Client: What surface does this minibinder cover on its target, a rhodanese-like domain-containing protein from Bacteroidota?

Target: MKRTIASLLFLAGTFVACSQTPLWTKDQLMPTKDLAEKIKTNAKDKPIILNVGPMELIKTAVEVGRATSVTGIEKIKSTVAMENKNKVVVVYCGCCSYASCPNIKPAYDALISTGFKNAKVLELPDGIKPDWVAKGYPMEE

Starting binder: DEFAEKIMDKIRKSLRKKAKKIEKKKGTKEEKMEELEDFQESQFEELKEIIEKKVGDDKERAEKILEEIKEYYSFWKEHFDKDLQ

Predicted complex (target, then binder):
Amino acid sequence: MKRTIASLLFLAGTFVACSQTPLWTKDQLMPTKDLAEKIKTNAKDKPIILNVGPMELIKTAVEVGRATSVTGIEKIKSTVAMENKNKVVVVYCGCCSYASCPNIKPAYDALISTGFKNAKVLELPDGIKPDWVAKGYPMEE
Amino acid sequence: DEFAEKIMDKIRKSLRKKAKKIEKKKGTKEEKMEELEDFQESQFEELKEIIEKKVGDDKERAEKILEEIKEYYSFWKEHFDKDLQ
């Protein structure tokens, strides 16, 4: 019974290694160029685009507000309520990088839990302004 | 809550439009932040009156809606400050 303490500390250390693991895998990320092309061409498979932050609104995106709030989650669910569960739904934060915005993960998890297995996070490593706006990609007026 | 969602939709749209107009103006960061805060204060007082008239008999519901509005204003103000550079 006296040998388990050292093993527990070692396992806790490996468990904390999540701080060095990417939060999002490549399959969960939507490249900005790909989304921009689908918007520009009005593609039949253009994703539903949800903005969970303030500030910049991508063309055709729906502003859902804070995904950490009840009304934000309600808006996400109502926005996709009539959609086929195989539809691609892209979430992004209108202010911030996908890694730093606290509203991305709750929004993504809400989509997954309601059956949208093709939910994606828009790949904005430095944020919407450098990775989308500065590239000249489509914006909502 | 359909009424609450309507209120928040109004706020999201109006706040983004106002912030864009402020950002384009000539002026200091401090002046732009003050204009946003003034807009939020004015809108809050208008919406508070509407909410109290519509659902004021349900104090808990009215308080929840007002608190969410305040949290959204803080969310916007925080990020607008960072955006103005």

Consultant: The binder's first and third helices lie across several loops and the neighbouring helices. There the target offers a nonpolar patch around Pro54 and Met55, and charged residues including Glu63, Arg66 and Lys129. All structures and outcomes here are computed, with no experimental test behind them.

Client: Each trial edits the best design so far, the parent sequence. What does Y72E do in the third helix?

Consultant: Y72E is predicted to be neutral. Tyr72 rests against target Arg66, whereas glutamate forms a salt bridge with it, apparently an even trade. The parent sequence stays.

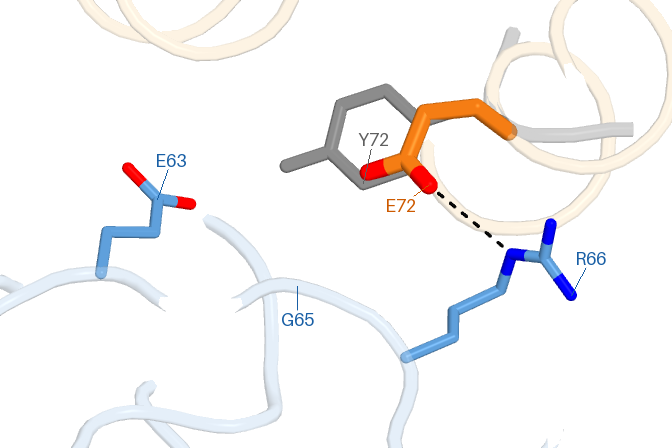
Y72E beside target Glu63, Gly65 and Arg66, with the old side chain gray, the new one orange and target residues blue. Only one of the repeated predictions is pictured each time, with dashes for its possible hydrogen bonds; the text counts only contacts that most of the models share.

Client: What about R16I with D83Y?

Consultant: The pair is predicted to be harmless, but is not kept. In the first helix, Ile16 gives up arginine's salt bridge to target Glu63 and contact with Leu57. In the third, Tyr83 trades a salt bridge to target Lys129 for packing and hydrogen bonds, including one to Glu56. The binder shifts, and gains may offset losses.

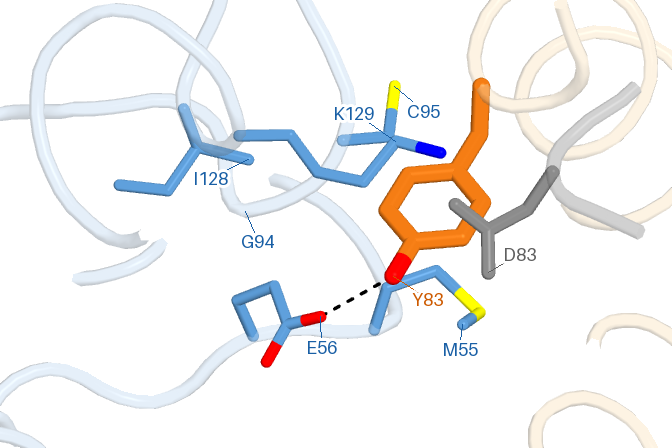
D83Y among target Met55, Glu56, Cys95 and Lys129.

Client: And R16E?

Consultant: R16E is predicted to be strongly deleterious, and the binder can no longer be placed reliably. Reversing the charge probably turns attraction to target Glu63 into repulsion.

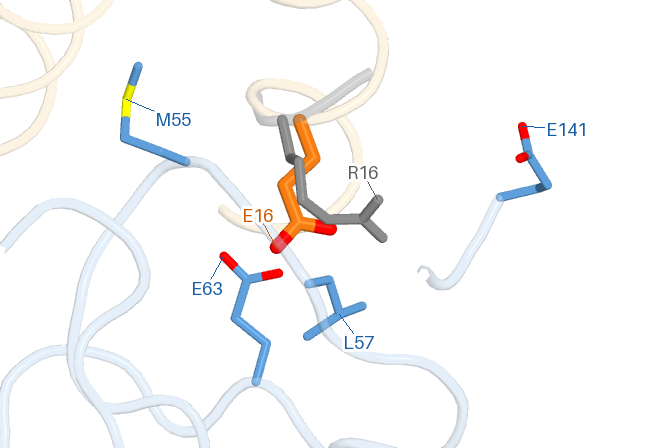
R16E laid onto the earlier pose, near target Met55, Leu57 and Glu63.

Client: How does R12L fare, one turn away?

Consultant: R12L is expected to hurt badly. Arg12 lies against target Glu63 and Val64 and hydrogen-bonds to the Val64 backbone. A leucine side chain cannot make that bond, which may matter in this parent sequence, but no dependable structure emerges to check.

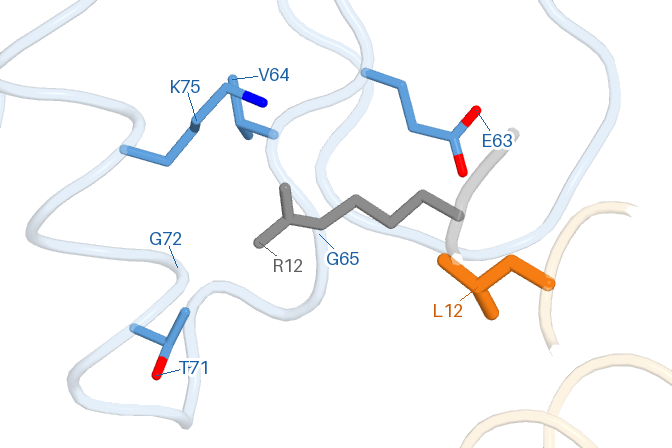
R12L beside target Glu63, Val64 and Gly65.

Client: What about F75I in the third helix?

Consultant: F75I is predicted to weaken binding. Phe75 covers target Gly53, Pro54 and Arg66, a surface that may suit a flat ring better than a short, branched chain. The variant's placement is uncertain.

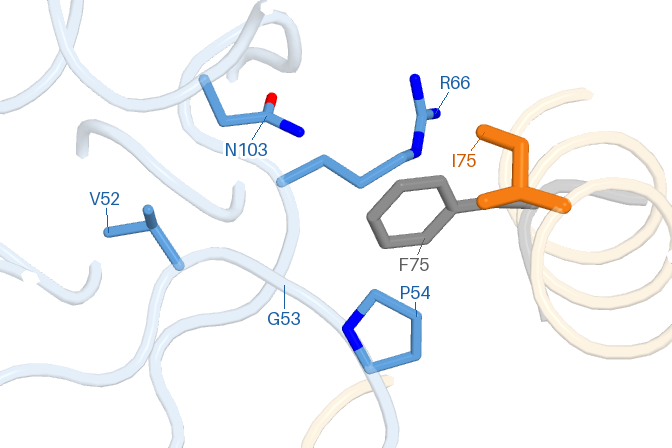
F75I near target Gly53, Pro54 and Arg66.

Client: And E5I, early in the first helix?

Consultant: E5I is predicted to be beneficial and enters the parent sequence. Glu5 touches target Lys75 and hydrogen-bonds to Ser78; isoleucine leans on target Glu74 instead, and the backbone of binder Asp1 gains a hydrogen bond to that residue. A nonpolar side chain may fit better against this target helix.

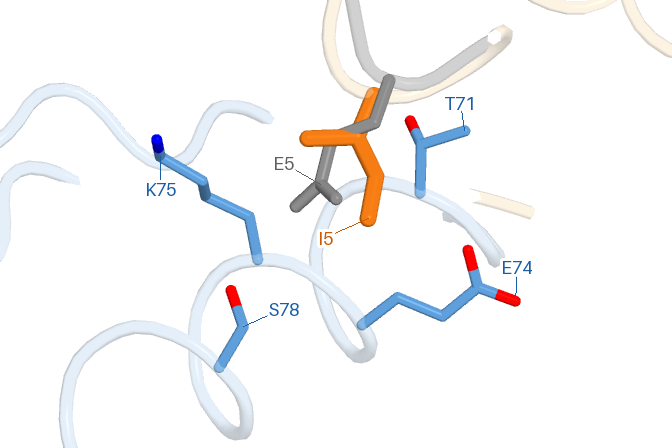
E5I beside target Glu74, Lys75 and Ser78.

Client: What happens with K13R and E68L?

Consultant: Together they are predicted to be very harmful, leaving no trustworthy pose. Lys13 only grazes target Glu63, while Glu68 hydrogen-bonds to target Ser69 and Thr71. Losing those bonds is the likelier cause, though the edits are not separated.

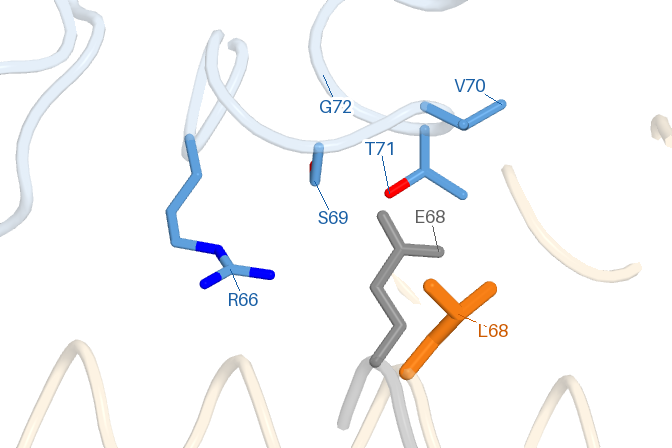
E68L near target Ser69, Val70 and Thr71.

Client: What does R16N do?

Consultant: R16N is predicted to weaken binding greatly. Asparagine scarcely reaches target Glu63 and loses Leu57, suggesting that polarity cannot replace arginine's length and charge.

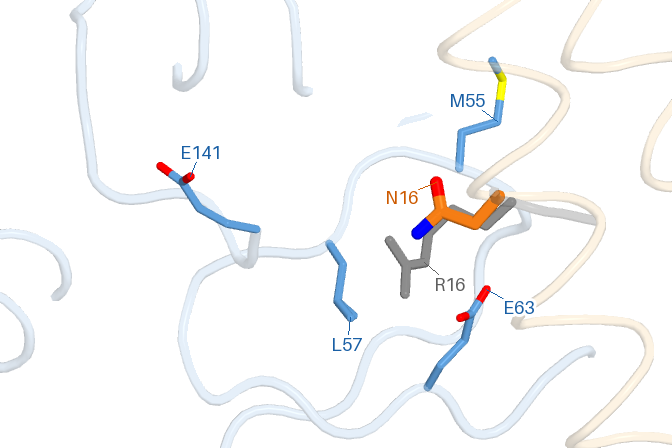
R16N near target Met55, Leu57 and Glu63.

Client: And K64R with Y72E?

Consultant: This pair is expected to help, and both edits are carried forward. Glu72 again swaps packing for a salt bridge with target Arg66, which also gains a hydrogen bond from the backbone of binder Glu68. Neither residue at binder position 64 holds a steady contact here. Y72E alone is neutral in an earlier parent sequence, so the credit cannot be assigned.

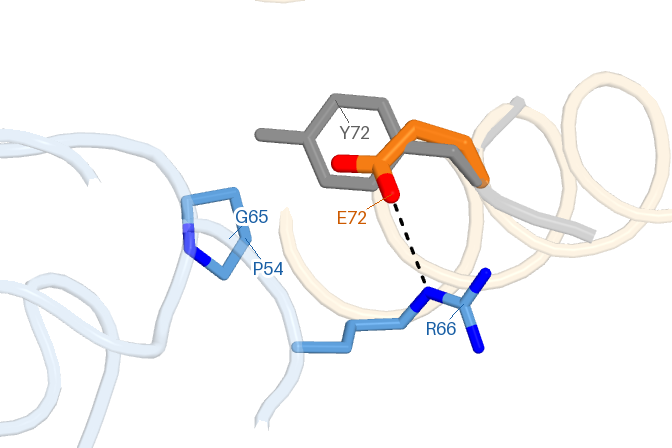
Y72E beside target Pro54, Gly65 and Arg66.

Client: What about I5V, R12M, R16Q and F75H together?

Consultant: They are predicted to be severely deleterious, with no reliable placement. The set removes both arginines facing target Glu63 and alters the side chains on target Glu74 and Pro54, so no single edit can be blamed.

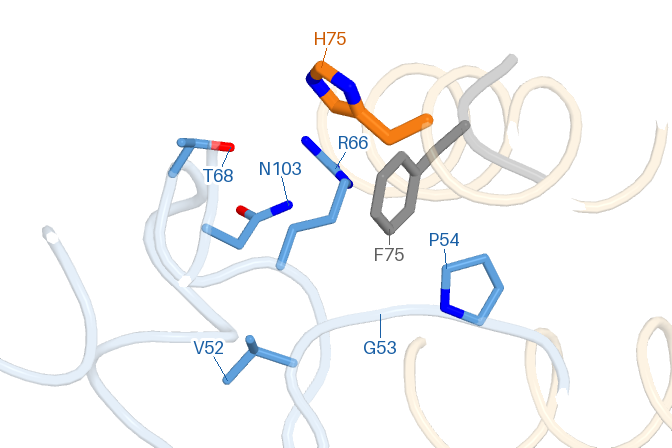
F75H laid onto the earlier pose, near target Gly53, Pro54 and Arg66.

Client: How does H79G fare in the third helix?

Consultant: H79G is predicted to strengthen binding and is kept. His79 presses on target Pro54 and Cys95, which glycine hardly brushes. Meanwhile binder Lys82 reaches target Cys96, and binder Ile5 reaches target Lys75. Removing bulk may let the binder settle, despite glycine's usual cost to a helix.

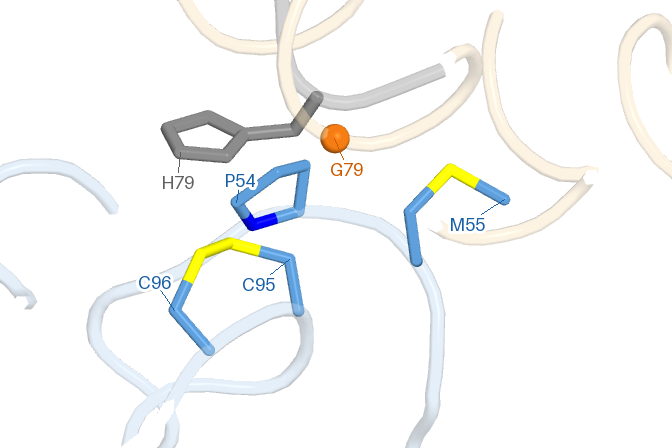
H79G beside target Pro54, Met55, Cys95 and Cys96.

Client: And R12K?

Consultant: R12K is predicted to be harmful. Arg12 now rests on target Glu63 and Gly65; lysine hydrogen-bonds to the backbone of target Glu63 and Val64. Elsewhere, binder Glu68 loses its bond to target Arg66 and binder Asp9 leaves target Lys75, losses that may outweigh the gain.

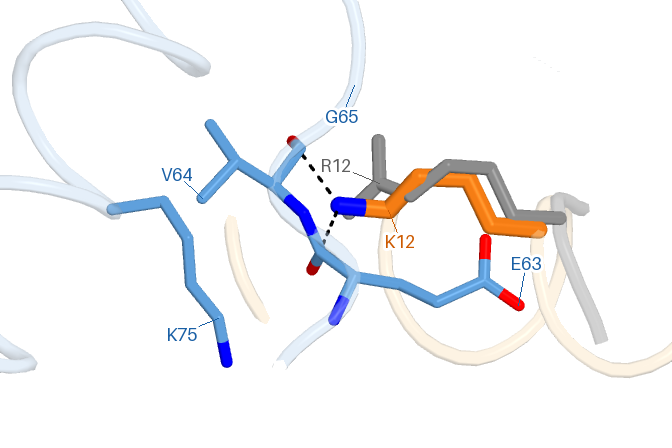
R12K near target Glu63, Val64, Gly65 and Lys75.

Client: What comes of S1 replacing Asp1, that is D1S, with R12L, V55L and E71A?

Consultant: The combination is predicted to be helpful, and all four join the parent sequence. Leu12 keeps arginine's packing on target Glu63 and Gly65 without putting a positive charge near target Lys75. Ser1 retains the backbone bond to target Glu74, Ala71 replaces a salt bridge to target Arg66 with packing, and binder loop position 55 still has no steady contact. R12L alone is very harmful in the starting design, so its effect seems to depend on the surrounding sequence.

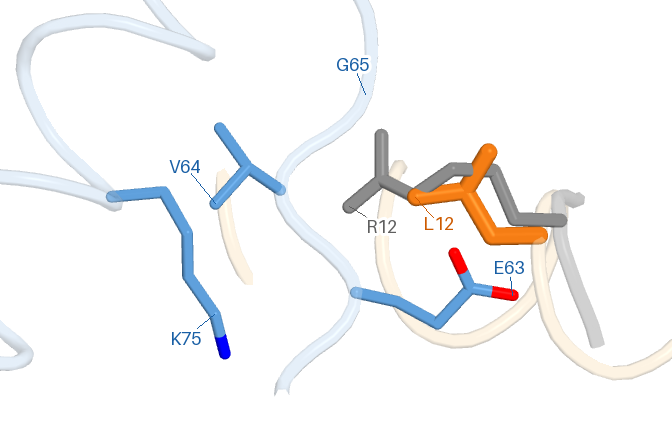
R12L near target Glu63, Gly65 and Lys75.

Client: What about L12W?

Consultant: L12W is expected to hurt. Tryptophan keeps leucine's partners and adds target Gly53 and Pro54, but binder Ala4 leaves target Thr71 and binder Glu72 loses a hydrogen bond to the target Arg66 backbone. The large ring may disturb the fit nearby.

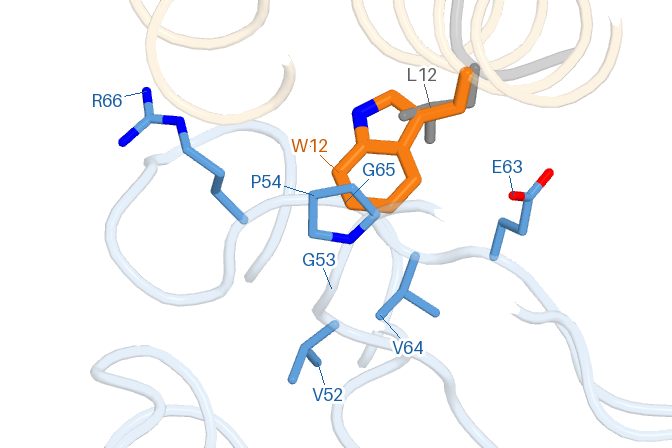
L12W among target Gly53, Pro54, Glu63 and Gly65.

Client: And A4G, G27I, E60A and F75M?

Consultant: This set is predicted to be deleterious. Met75 keeps target Pro54 and Arg66 but loses Gly53 and Cys95, and Gly4 nearly loses target Thr71. Binder positions 27 and 60 make no lasting contact either way. Reduced packing is a plausible cause, though effects on the binder's fold are possible too.

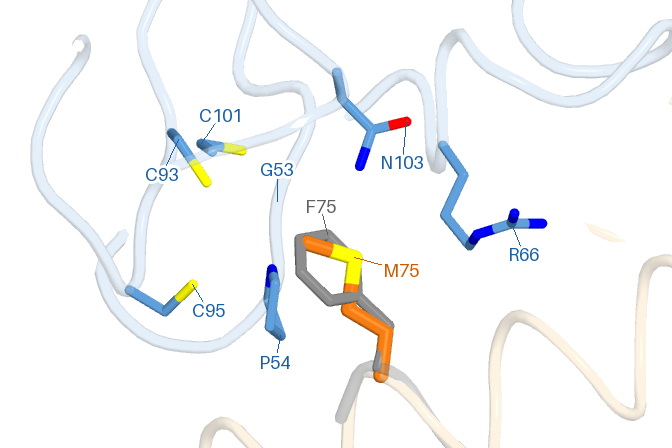
F75M near target Gly53, Pro54, Arg66 and Cys95.

Client: How do S1E, L12E, K20V and R64E fare?

Consultant: They are predicted to weaken binding sharply. Glu12 bonds to the target Gly65 backbone but brings a negative charge beside target Glu63. Glu1 loses the bond to target Glu74, Glu64 loses the contact that Arg64 by now makes with target Val70, and Val20 gives up only faint contacts. Repulsion and lost contacts probably combine.

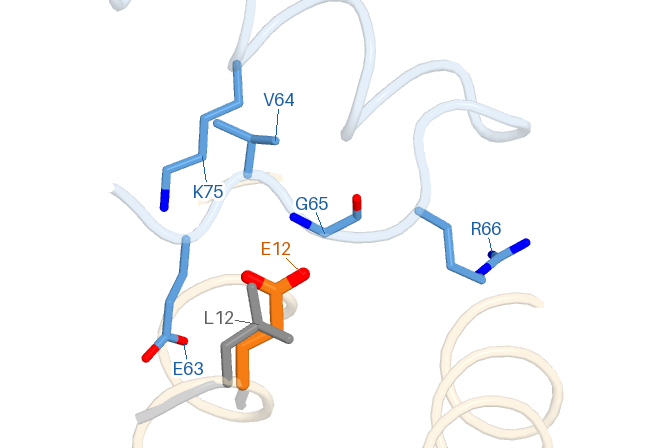
L12E beside target Glu63, Gly65 and Arg66.

Client: What does A4E do?

Consultant: A4E is predicted to be neutral and is not adopted. Both side chains rest on target Thr71, and the added charge finds no evident partner.

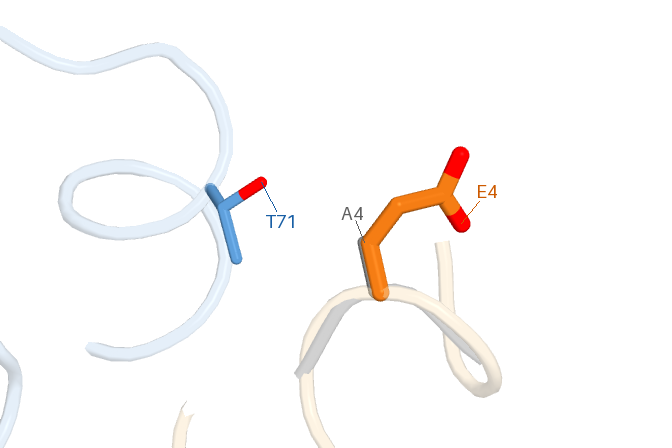
A4E beside target Thr71.

Client: And S1Q, R16V, E68R and K82L?

Consultant: These are expected to hurt greatly, and no convincing complex emerges. The set removes Arg16's salt bridge to target Glu63 and the Glu68 carboxylate that bonds to target Val70 and Thr71. Those losses likely matter more than changing Ser1, which bonds through its backbone, or Lys82, which only skims target Cys96.

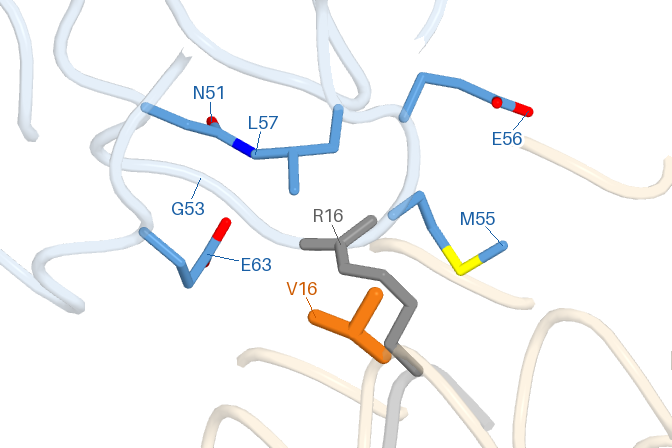
R16V near target Met55, Leu57 and Glu63.

Client: Which design is best overall?

Consultant: The one carrying D1S, E5I, R12L, V55L, K64R, E71A, Y72E and H79G. It is predicted to be far better than the start, with a confidently modelled interface.

Final binder: SEFAIKIMDKILKSLRKKAKKIEKKKGTKEEKMEELEDFQESQFEELKEIIEKKLGDDKERAERILEEIKAEYSFWKEGFDKDLQ

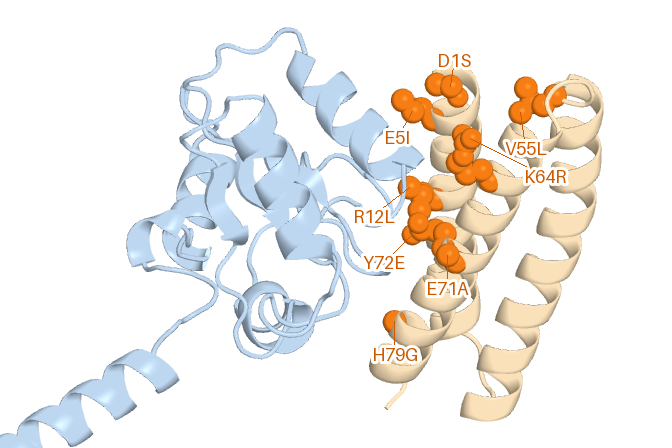
The final complex, with the target pale blue, the binder pale orange and side chains that differ from the start as orange spheres.

Client: So what does this target want from a binder?

Consultant: The predictions favor two polar anchors: a long, positive Arg16 reaching target Glu63 and the Met55 backbone, and Glu68 accepting hydrogen bonds at target Val70 and Thr71, although Glu68 is only changed alongside other edits. They also favor aromatic Phe75 over target Gly53, Pro54 and Arg66. Binder Trp76 and Phe80, never varied, cover target Met55, and binder Asp83 pairs with target Lys129.

Around that core, the preferred design has nonpolar Ile5 against target Glu74 and Lys75, Glu72 against target Arg66, and minimal bulk at binder position 79. Binder position 12 depends on context, with leucine suiting the final sequence. The predictions argue against acidic residues facing target Glu63 and, in the binder, against tryptophan at 12, shortening Arg16 without compensation, or replacing the Phe75 ring.